Design review of a minibinder against a hexapeptide repeat transferase

The target is a transferase hexapeptide repeat protein from Eubacteriales, possibly one domain of it.

Target sequence: MDNKEIKKLGLYDDSVFIADGVQISDPEDIKLGENVNIWYNSVLRSSGKEIVIGARTNIQDGSVVHVSNTGGTCIGHDVTVGHMALIHGCTIGNSTLIGMGAIIMNDAHIGSECIIGAGSLVTQGMVIPDGMLAVGRPAKVIRELTGEERASLPGEAASYVEAASAEQSNAREREIR

The site combines a hydrophobic patch of strand and loop residues with neighbouring loops and the side of a helix. The binder has 65 residues in three helices.

Starting binder: SDEDEEELKEILKDLKEIVDYYYEQGDKLKISPKMREALEKAKEYFEEYDKGKISPEEALLLLAF

Backbone model:
């Protein structure tokens, strides 16, 4: 289903932004919190399991959110999912940043207030505690985040909520023209 | 270790190919204003990395934002 078809279903709060080129399968199994914003050409595919995405979380351009054969995907609130990321059958805590091009595999558990470095592979069943920086293929926890790094994470999510509001206004103007 | 560092460099090489592709497409692909901003920043981070001003780990952290 494209964003126009999804909007007609009335399943999501009016604050939810779904850009053009987004494909959502089985939207009744996909829960989106307020101010969730899903950017161009992203794919959300439930395939009979649940996808839950918390409030103010962004799914950036070209990202894929999928479930596993045995479990759903749960993403907390105020999460930033970087461009072209693959989120696959896992759990991600609140205010975490998933770097662009990162791959999060089945049954991985990423805590709250983490940063996953760009292009990293979080392997099946890996557990990353709250407040950690992990990078690599396979990903390795290399240190705790600094206070400044942790403090910046909500602002990343908030900036995408603002960007989504601006994008909706621009789209509305194009429709009038 | 040296092996770990070489793995990070391979990730950076792969990311640079992707960033260069999207940057070269210009307006041919619909991408967010935020993604355009990220592509510009990524080019700056790759330059700093190539000059040895930041480590592979630092580059991957900066590219996450």
């Amino acid at each position: 289903m494209d964003n126009k078809e999804i909007k007609k279903l009335g399943l999501y709060d009016d604050s939810v932004f779904i850009a053009d080129g987004v494909q959502i399968s089985d939207p009744e199994d996909i829960k989106l919190g307020e101010n969730v914003n899903i950017w161009y050409n992203s794919v959300l595919r439930s395939s009979g399991k649940e996808i839950v995405i918390g409030a103010r979380t962004n799914i950036q351009d070209g990202s894929v959110v999928h479930v596993s054969n045995t479990g759903g995907t749960c993403i907390g609130h105020d999460v930033t999912v970087g461009h072209m990321a693959l989120i696959h059958g896992c759990t991600i805590g609140n205010s975490t940043l998933i770097g662009m091009g990162a791959i999060i595999m089945n049954d991985a558990h990423i805590g709250s207030e983490c940063i996953i470095g760009a292009g990293s592979l979080v392997t099946q069943g890996m557990v990353i505690p709250d407040g950690m920086l992990a990078v690599g293929r396979p990903a390795k926890v290399i240190r705790e985040l600094t206070g400044e790094e942790r403090a910046s994470l909500p602002g990343e999510a908030a900036s995408y909520v603002e960007a989504a509001s601006a994008e909706q206004s621009n789209a509305r103007e194009r429709e009038i023209r | 270790s040296d092996e770990d560092e070489e793995e990070l460099k391979e990730i950076l090489k792969d990311l640079k190919e992707i960033v260069d592709y999207y940057y070269e497409q210009g307006d041919k692909l619909k991408i967010s204003p935020k993604m355009r901003e990220a592509l510009e920043k990524a080019k700056e981070y790759f330059e700093e990395y190539d000059k040895g001003k930041i480590s592979p780990e630092e580059a991957l952290l900066l590219l996450a934002f």

All structures and effects here come from a predictive model rather than measurement, and real binding may differ. Each round modifies the reference, the best design so far, and its swaps are kept only if it comes out ahead.

Round 1 makes Tyr22→Arg in helix 1, and the predicted effect is strongly negative. The tyrosine rests against target Met84, which the arginine only grazes. A flexible, charged chain is probably a poor substitute for a ring against methionine.

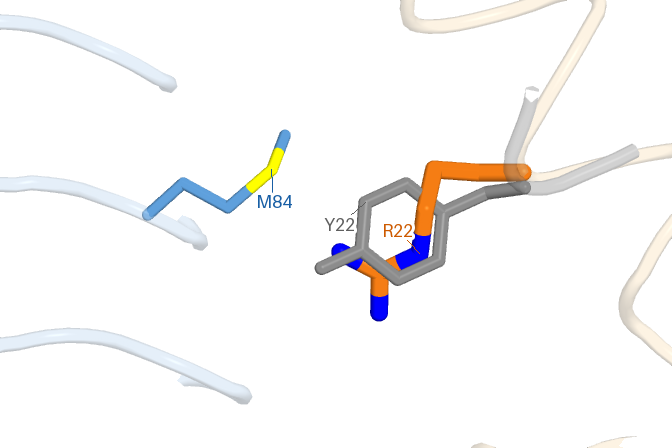
Tyr22→Arg beside target Met84, with the old side chain gray, the new one orange and the target's residues blue. Throughout, dashed lines are the polar contacts of just the one model drawn; the text counts only contacts that most of the models share.

Round 2, Lys30→Arg + Leu63→Ile + Phe65→Trp, comes out about level. In the binder's first connecting loop, Arg30 adds a salt bridge to target Asp20 and hydrogen bonds to Tyr40 and Asn41, but approaches the like-charged Arg174. Ile63 in helix 3 sits more fully on target Met100 and Ala118, and the terminal Trp65 extends to target Ser152 and Leu153. The added contacts bring no net gain, perhaps because their costs offset them.

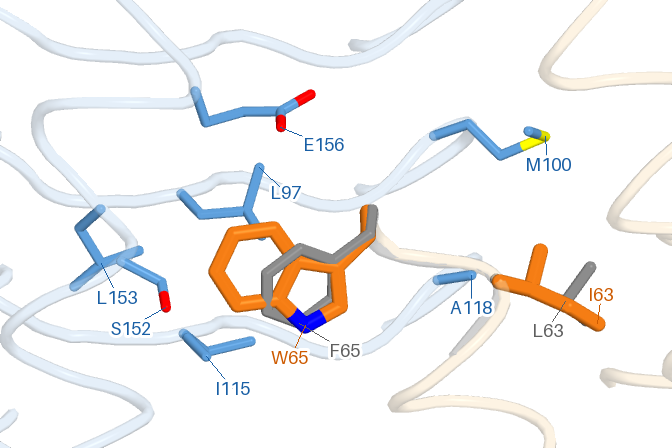
Phe65→Trp and Leu63→Ile among target Leu97, Met100, Ile115, Ala118 and Glu156.

Round 3 tries Phe65→Leu, which falls behind in the prediction. Phenylalanine covers target Leu97, Ile115 and Glu156, while leucine hardly reaches them. This patch seems to need a larger side chain.

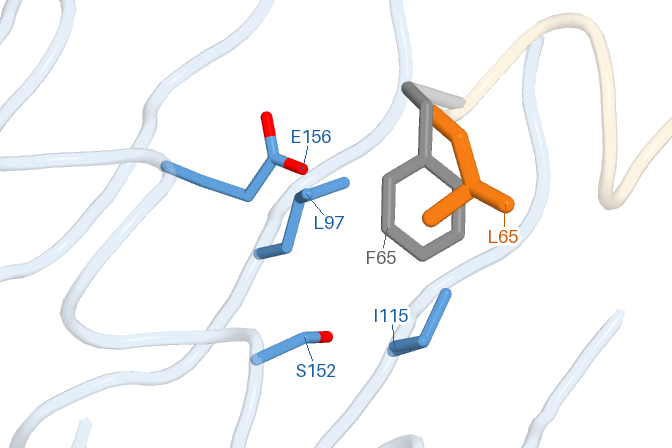
Phe65→Leu near target Leu97, Ile115, Ser152 and Glu156.

Round 4 puts Lys34→Asn + Met35→Lys + Ala38→Ser into helix 2, with a large negative predicted effect. Asn34 still hydrogen bonds to target Ser159 but loses Ala163. Lys35 gives up methionine's packing against target Asp61 while gaining hydrogen bonds, and Ser38 has no stable partner. Placing a charge where methionine fitted may be costly, though the swaps cannot be separated here.

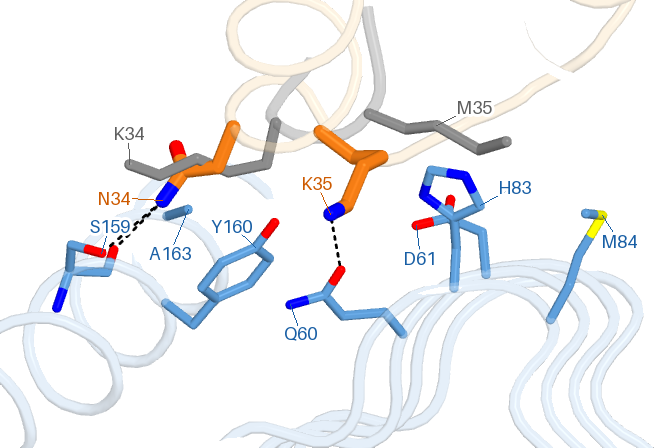
Lys34→Asn and Met35→Lys near target Asp61, His83, Ser159, Tyr160 and Ala163.

In round 5, Asp14→Thr + Lys34→Ala + Phe65→Leu comes out far behind. The model cannot place the binder reliably, so new contacts are unknown. The swaps remove the charge that pairs with target Arg137, the long chain lying along target Ser159, Tyr160 and Ala163, and the terminal ring, and these losses plausibly add up.

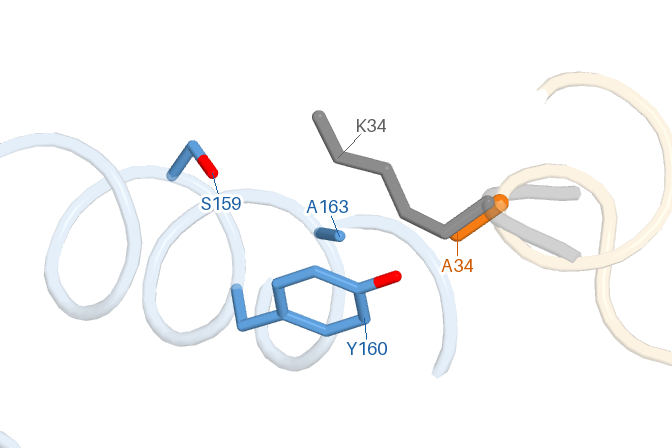
Lys34→Ala with target Ser159, Tyr160 and Ala163.

Round 6 combines Lys30→Phe + Ser32→Asp + Ala64→Ser, and the predicted effect is strongly negative, with no dependable binding position. In the reference, loop residue Ser32 nestles against target Trp39 and Tyr40 and hydrogen bonds to Asp61, which an aspartate might repel. Disturbing Lys30 on target Tyr40, or Ala64 on target Gly117, could also contribute.

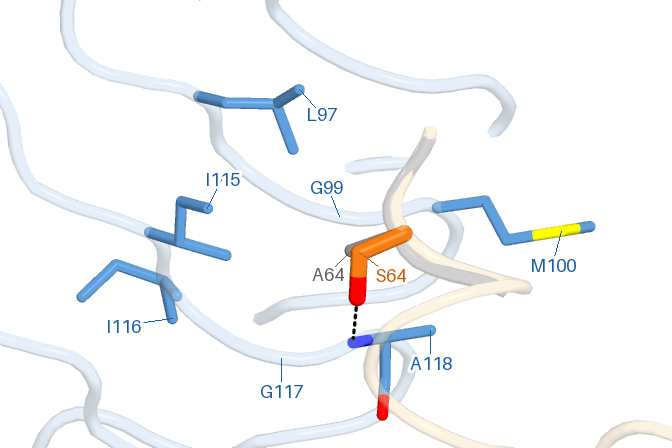
Ala64→Ser with target Leu97, Gly99, Met100 and Ile115 through Ala118.

Round 7, Leu15→Val + Ser32→Arg + Leu63→Gln, lands far behind, and the binder's placement is uncertain. Arginine may be too bulky for the serine's niche. Valine also shortens the side chain that meets target Ala118 and Gly119, and glutamine adds polarity near target Met100.

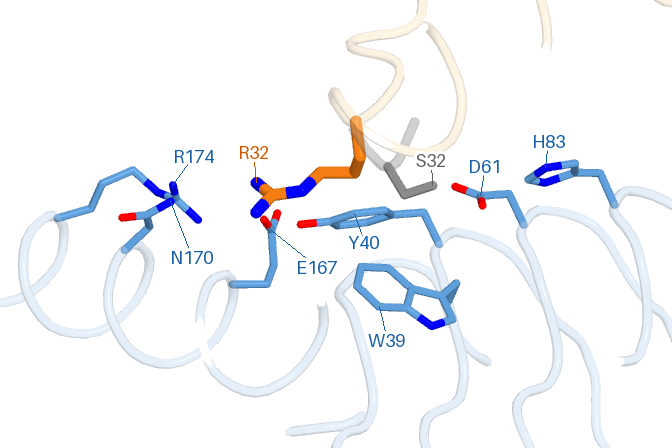
Ser32→Arg, laid onto the reference's pose, near target Trp39, Tyr40, Asp61 and His83.

For round 8, Tyr22→Phe + Ser32→Ala + Phe65→Leu, the predicted effect is strongly negative. No trustworthy complex emerges. Alanine lacks the hydroxyl that bonds to target Asp61, but Leu65 is already unfavorable alone, and the cost of removing the Tyr22 hydroxyl is unknown.

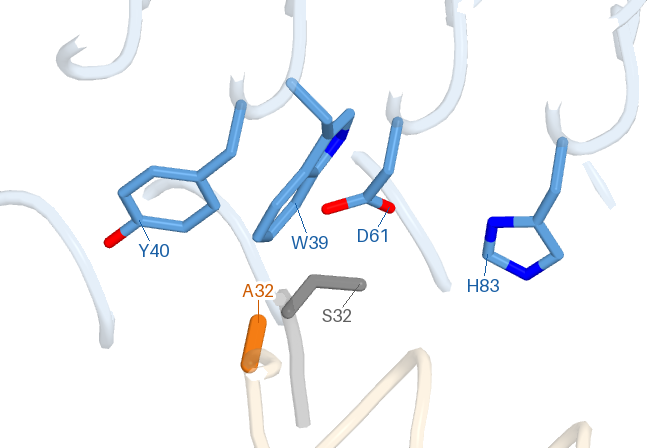
Ser32→Ala with target Trp39, Tyr40, Asp61 and His83.

Round 9 makes Leu8→Thr + Lys34→Trp + Ala64→Thr and trails the reference by a wide margin. Thr8 loses leucine's contact with target Val135, and Trp34 leaves target Ser159 and Tyr160 for Trp39. Thr64 gains a hydrogen bond to the backbone of target Ala118, while binder Leu60 loses its own backbone bond there. The branched threonine may crowd a closely fitted stretch of helix 3.

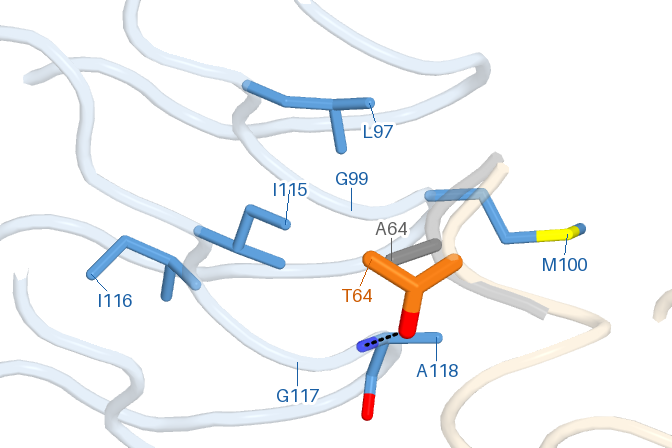
Ala64→Thr with target Gly99, Gly117, Ala118 and their neighbours.

Round 10, Leu61→Arg in helix 3, leaves the prediction essentially unchanged. Arginine keeps the packing against target Ile115 and Leu133 and forms a salt bridge with Glu149. It also sits near target Arg143, where repulsion may cancel the benefit.

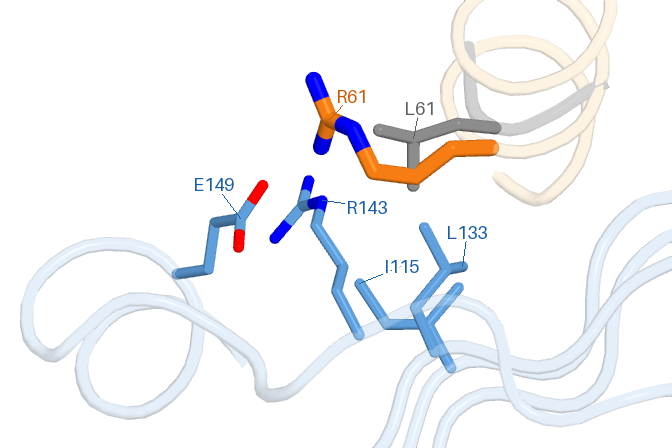
Leu61→Arg among target Ile115, Leu133, Arg143 and Glu149.

Round 11 tests Ser32→Gln + Lys34→Arg + Phe65→Leu, which comes out far behind. With no reliable arrangement of the complex, contacts cannot explain it. Every variant replacing Ser32 has lost its placement, suggesting that the fit at target Asp61 matters, although each carried other swaps.

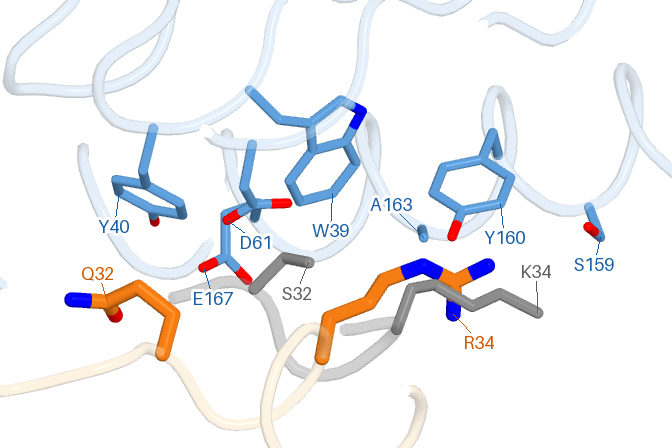
Lys34→Arg and Ser32→Gln near target Trp39, Tyr40, Asp61, Ser159 and Tyr160.

Round 12 makes Leu61→Tyr, and the predicted effect is positive. Tyrosine retains leucine's contacts with target Ile115 and Leu133, and adds packing and a hydrogen bond at Glu149. It reaches the same partner as arginine without bringing a positive charge near target Arg143, which may explain the difference. This design becomes the reference.

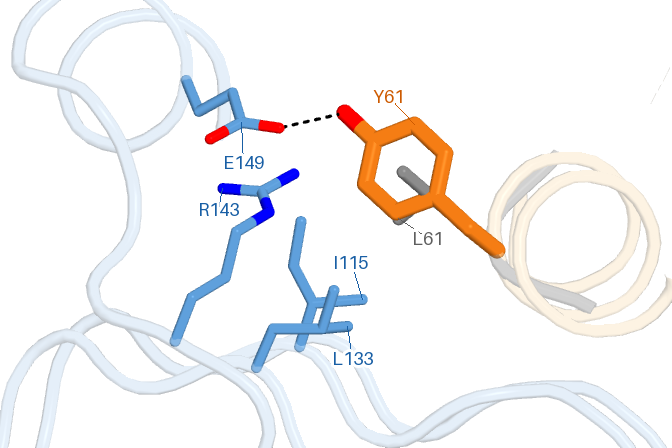
Leu61→Tyr among target Ile115, Leu133, Arg143 and Glu149.

With Met35→Gln, round 13 falls far behind in the prediction. Glutamine still touches target Asp61 and His83, though binder Lys34 loses packing on target Ser159, and binder Ala64 on target Gly117. These modest changes hardly account for the drop. Together with round 4, it suggests that the position needs a nonpolar chain.

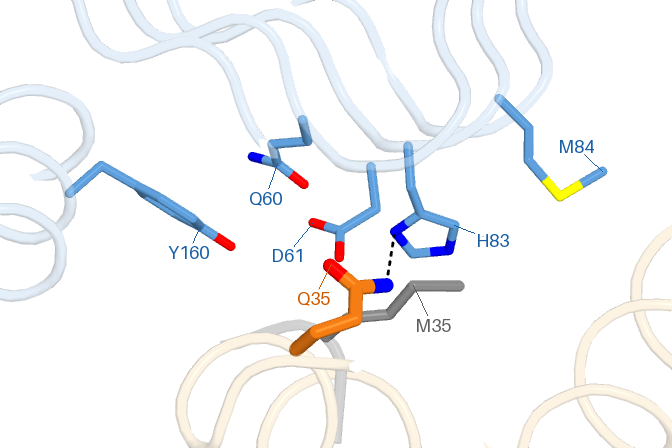
Met35→Gln with target Gln60, Asp61, His83, Met84 and Tyr160.

Round 14 tries Ala38→Ser alone, and the predicted effect is neutral. A glancing contact with target His83 becomes a hydrogen bond, which perhaps only repays the hydroxyl's lost bonds to water. This makes the other two swaps the likelier cause of the loss in round 4.

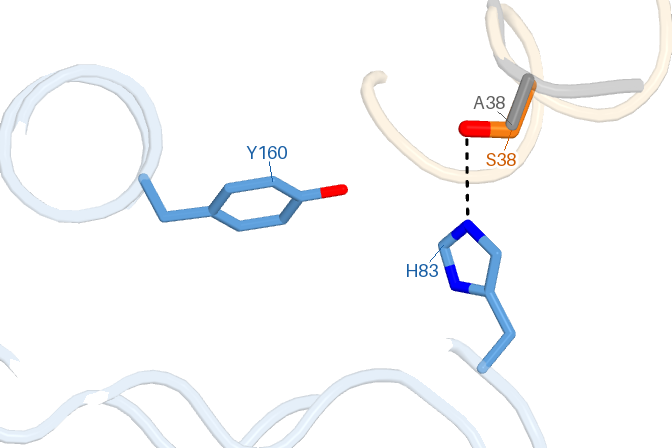
Ala38→Ser beside target His83 and Tyr160.

Round 15 changes helix 1 with Glu7→Asn + Ile11→Thr + Ile18→Arg and comes out ahead. Arg18 keeps isoleucine's contact with target Met84 and adds hydrogen bonds to the backbone of Met84 and Gly101. Thr11 stays on target Gly119 and Arg137 but leaves Gly136, while Asn7 only brushes target Arg137 and Pro138. Arginine's reach to backbone carbonyls is a plausible benefit, but no variant isolates it. All three swaps join the reference.

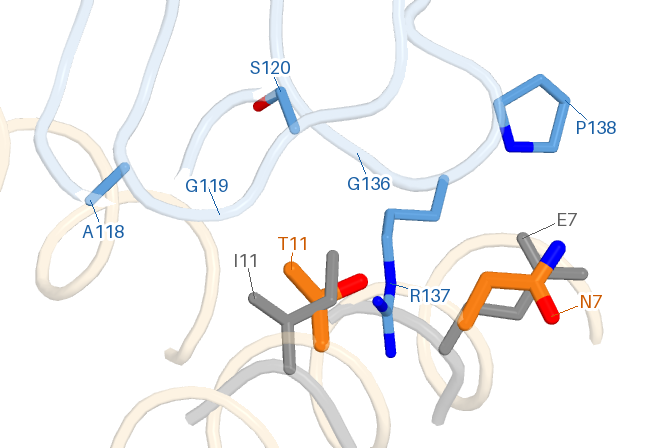
Ile11→Thr and Glu7→Asn near target Gly119, Gly136, Arg137 and Pro138.

Round 16, Glu44→Lys + Phe46→Tyr + Glu57→Leu, has a positive predicted effect. In helix 3, Glu57 touched target Ile142, whereas leucine covers both Ile142 and Val135, probably a better match for that nonpolar strand surface. Binder positions 44 and 46 make no lasting target contact before or after, though indirect effects are possible. Binder Asn7 also gains a hydrogen bond to the backbone of target Arg137. All three swaps are kept.

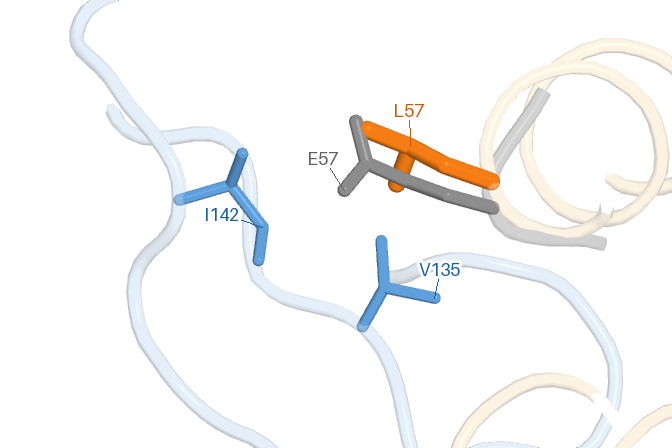
Glu57→Leu beside target Val135 and Ile142.

The best design overall is that of round 16, far ahead of the start in the prediction and with a confidently modelled interface. It carries Glu7→Asn + Ile11→Thr + Ile18→Arg + Glu44→Lys + Phe46→Tyr + Glu57→Leu + Leu61→Tyr.

Final binder: SDEDEENLKETLKDLKERVDYYYEQGDKLKISPKMREALEKAKKYYEEYDKGKISPLEALYLLAF

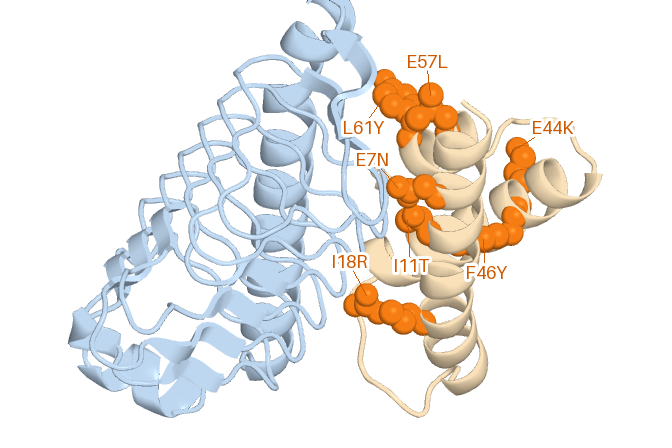
The final complex, with the target pale blue, the binder pale orange and side chains that differ from the start as orange spheres.

The predictions favor hydrophobic cover for target Leu97, Ile115, Leu133, Val135 and Ile142, supplied by binder Leu8, Leu57, Leu60, Tyr61 and a large aromatic at 65. Single swaps give the firmest support to Phe65, to Tyr61 with its neutral hydrogen bond to target Glu149, to a ring at 22 against target Met84, and to nonpolar Met35 beside target His83. Combined swaps more tentatively favor a small Ser32 at target Asp61, Lys34 along the target helix, Asp14 opposite target Arg137, Arg18 reaching the target's loop backbone, and a compact Ala64 over target Gly117.

They argue against polar replacements at binder position 35, arginine at 22, shrinking 65 and, less certainly, replacing Ser32. Extra polar contacts alone are not enough, and both arginines that gained a salt bridge near a target arginine appeared in designs that only drew level.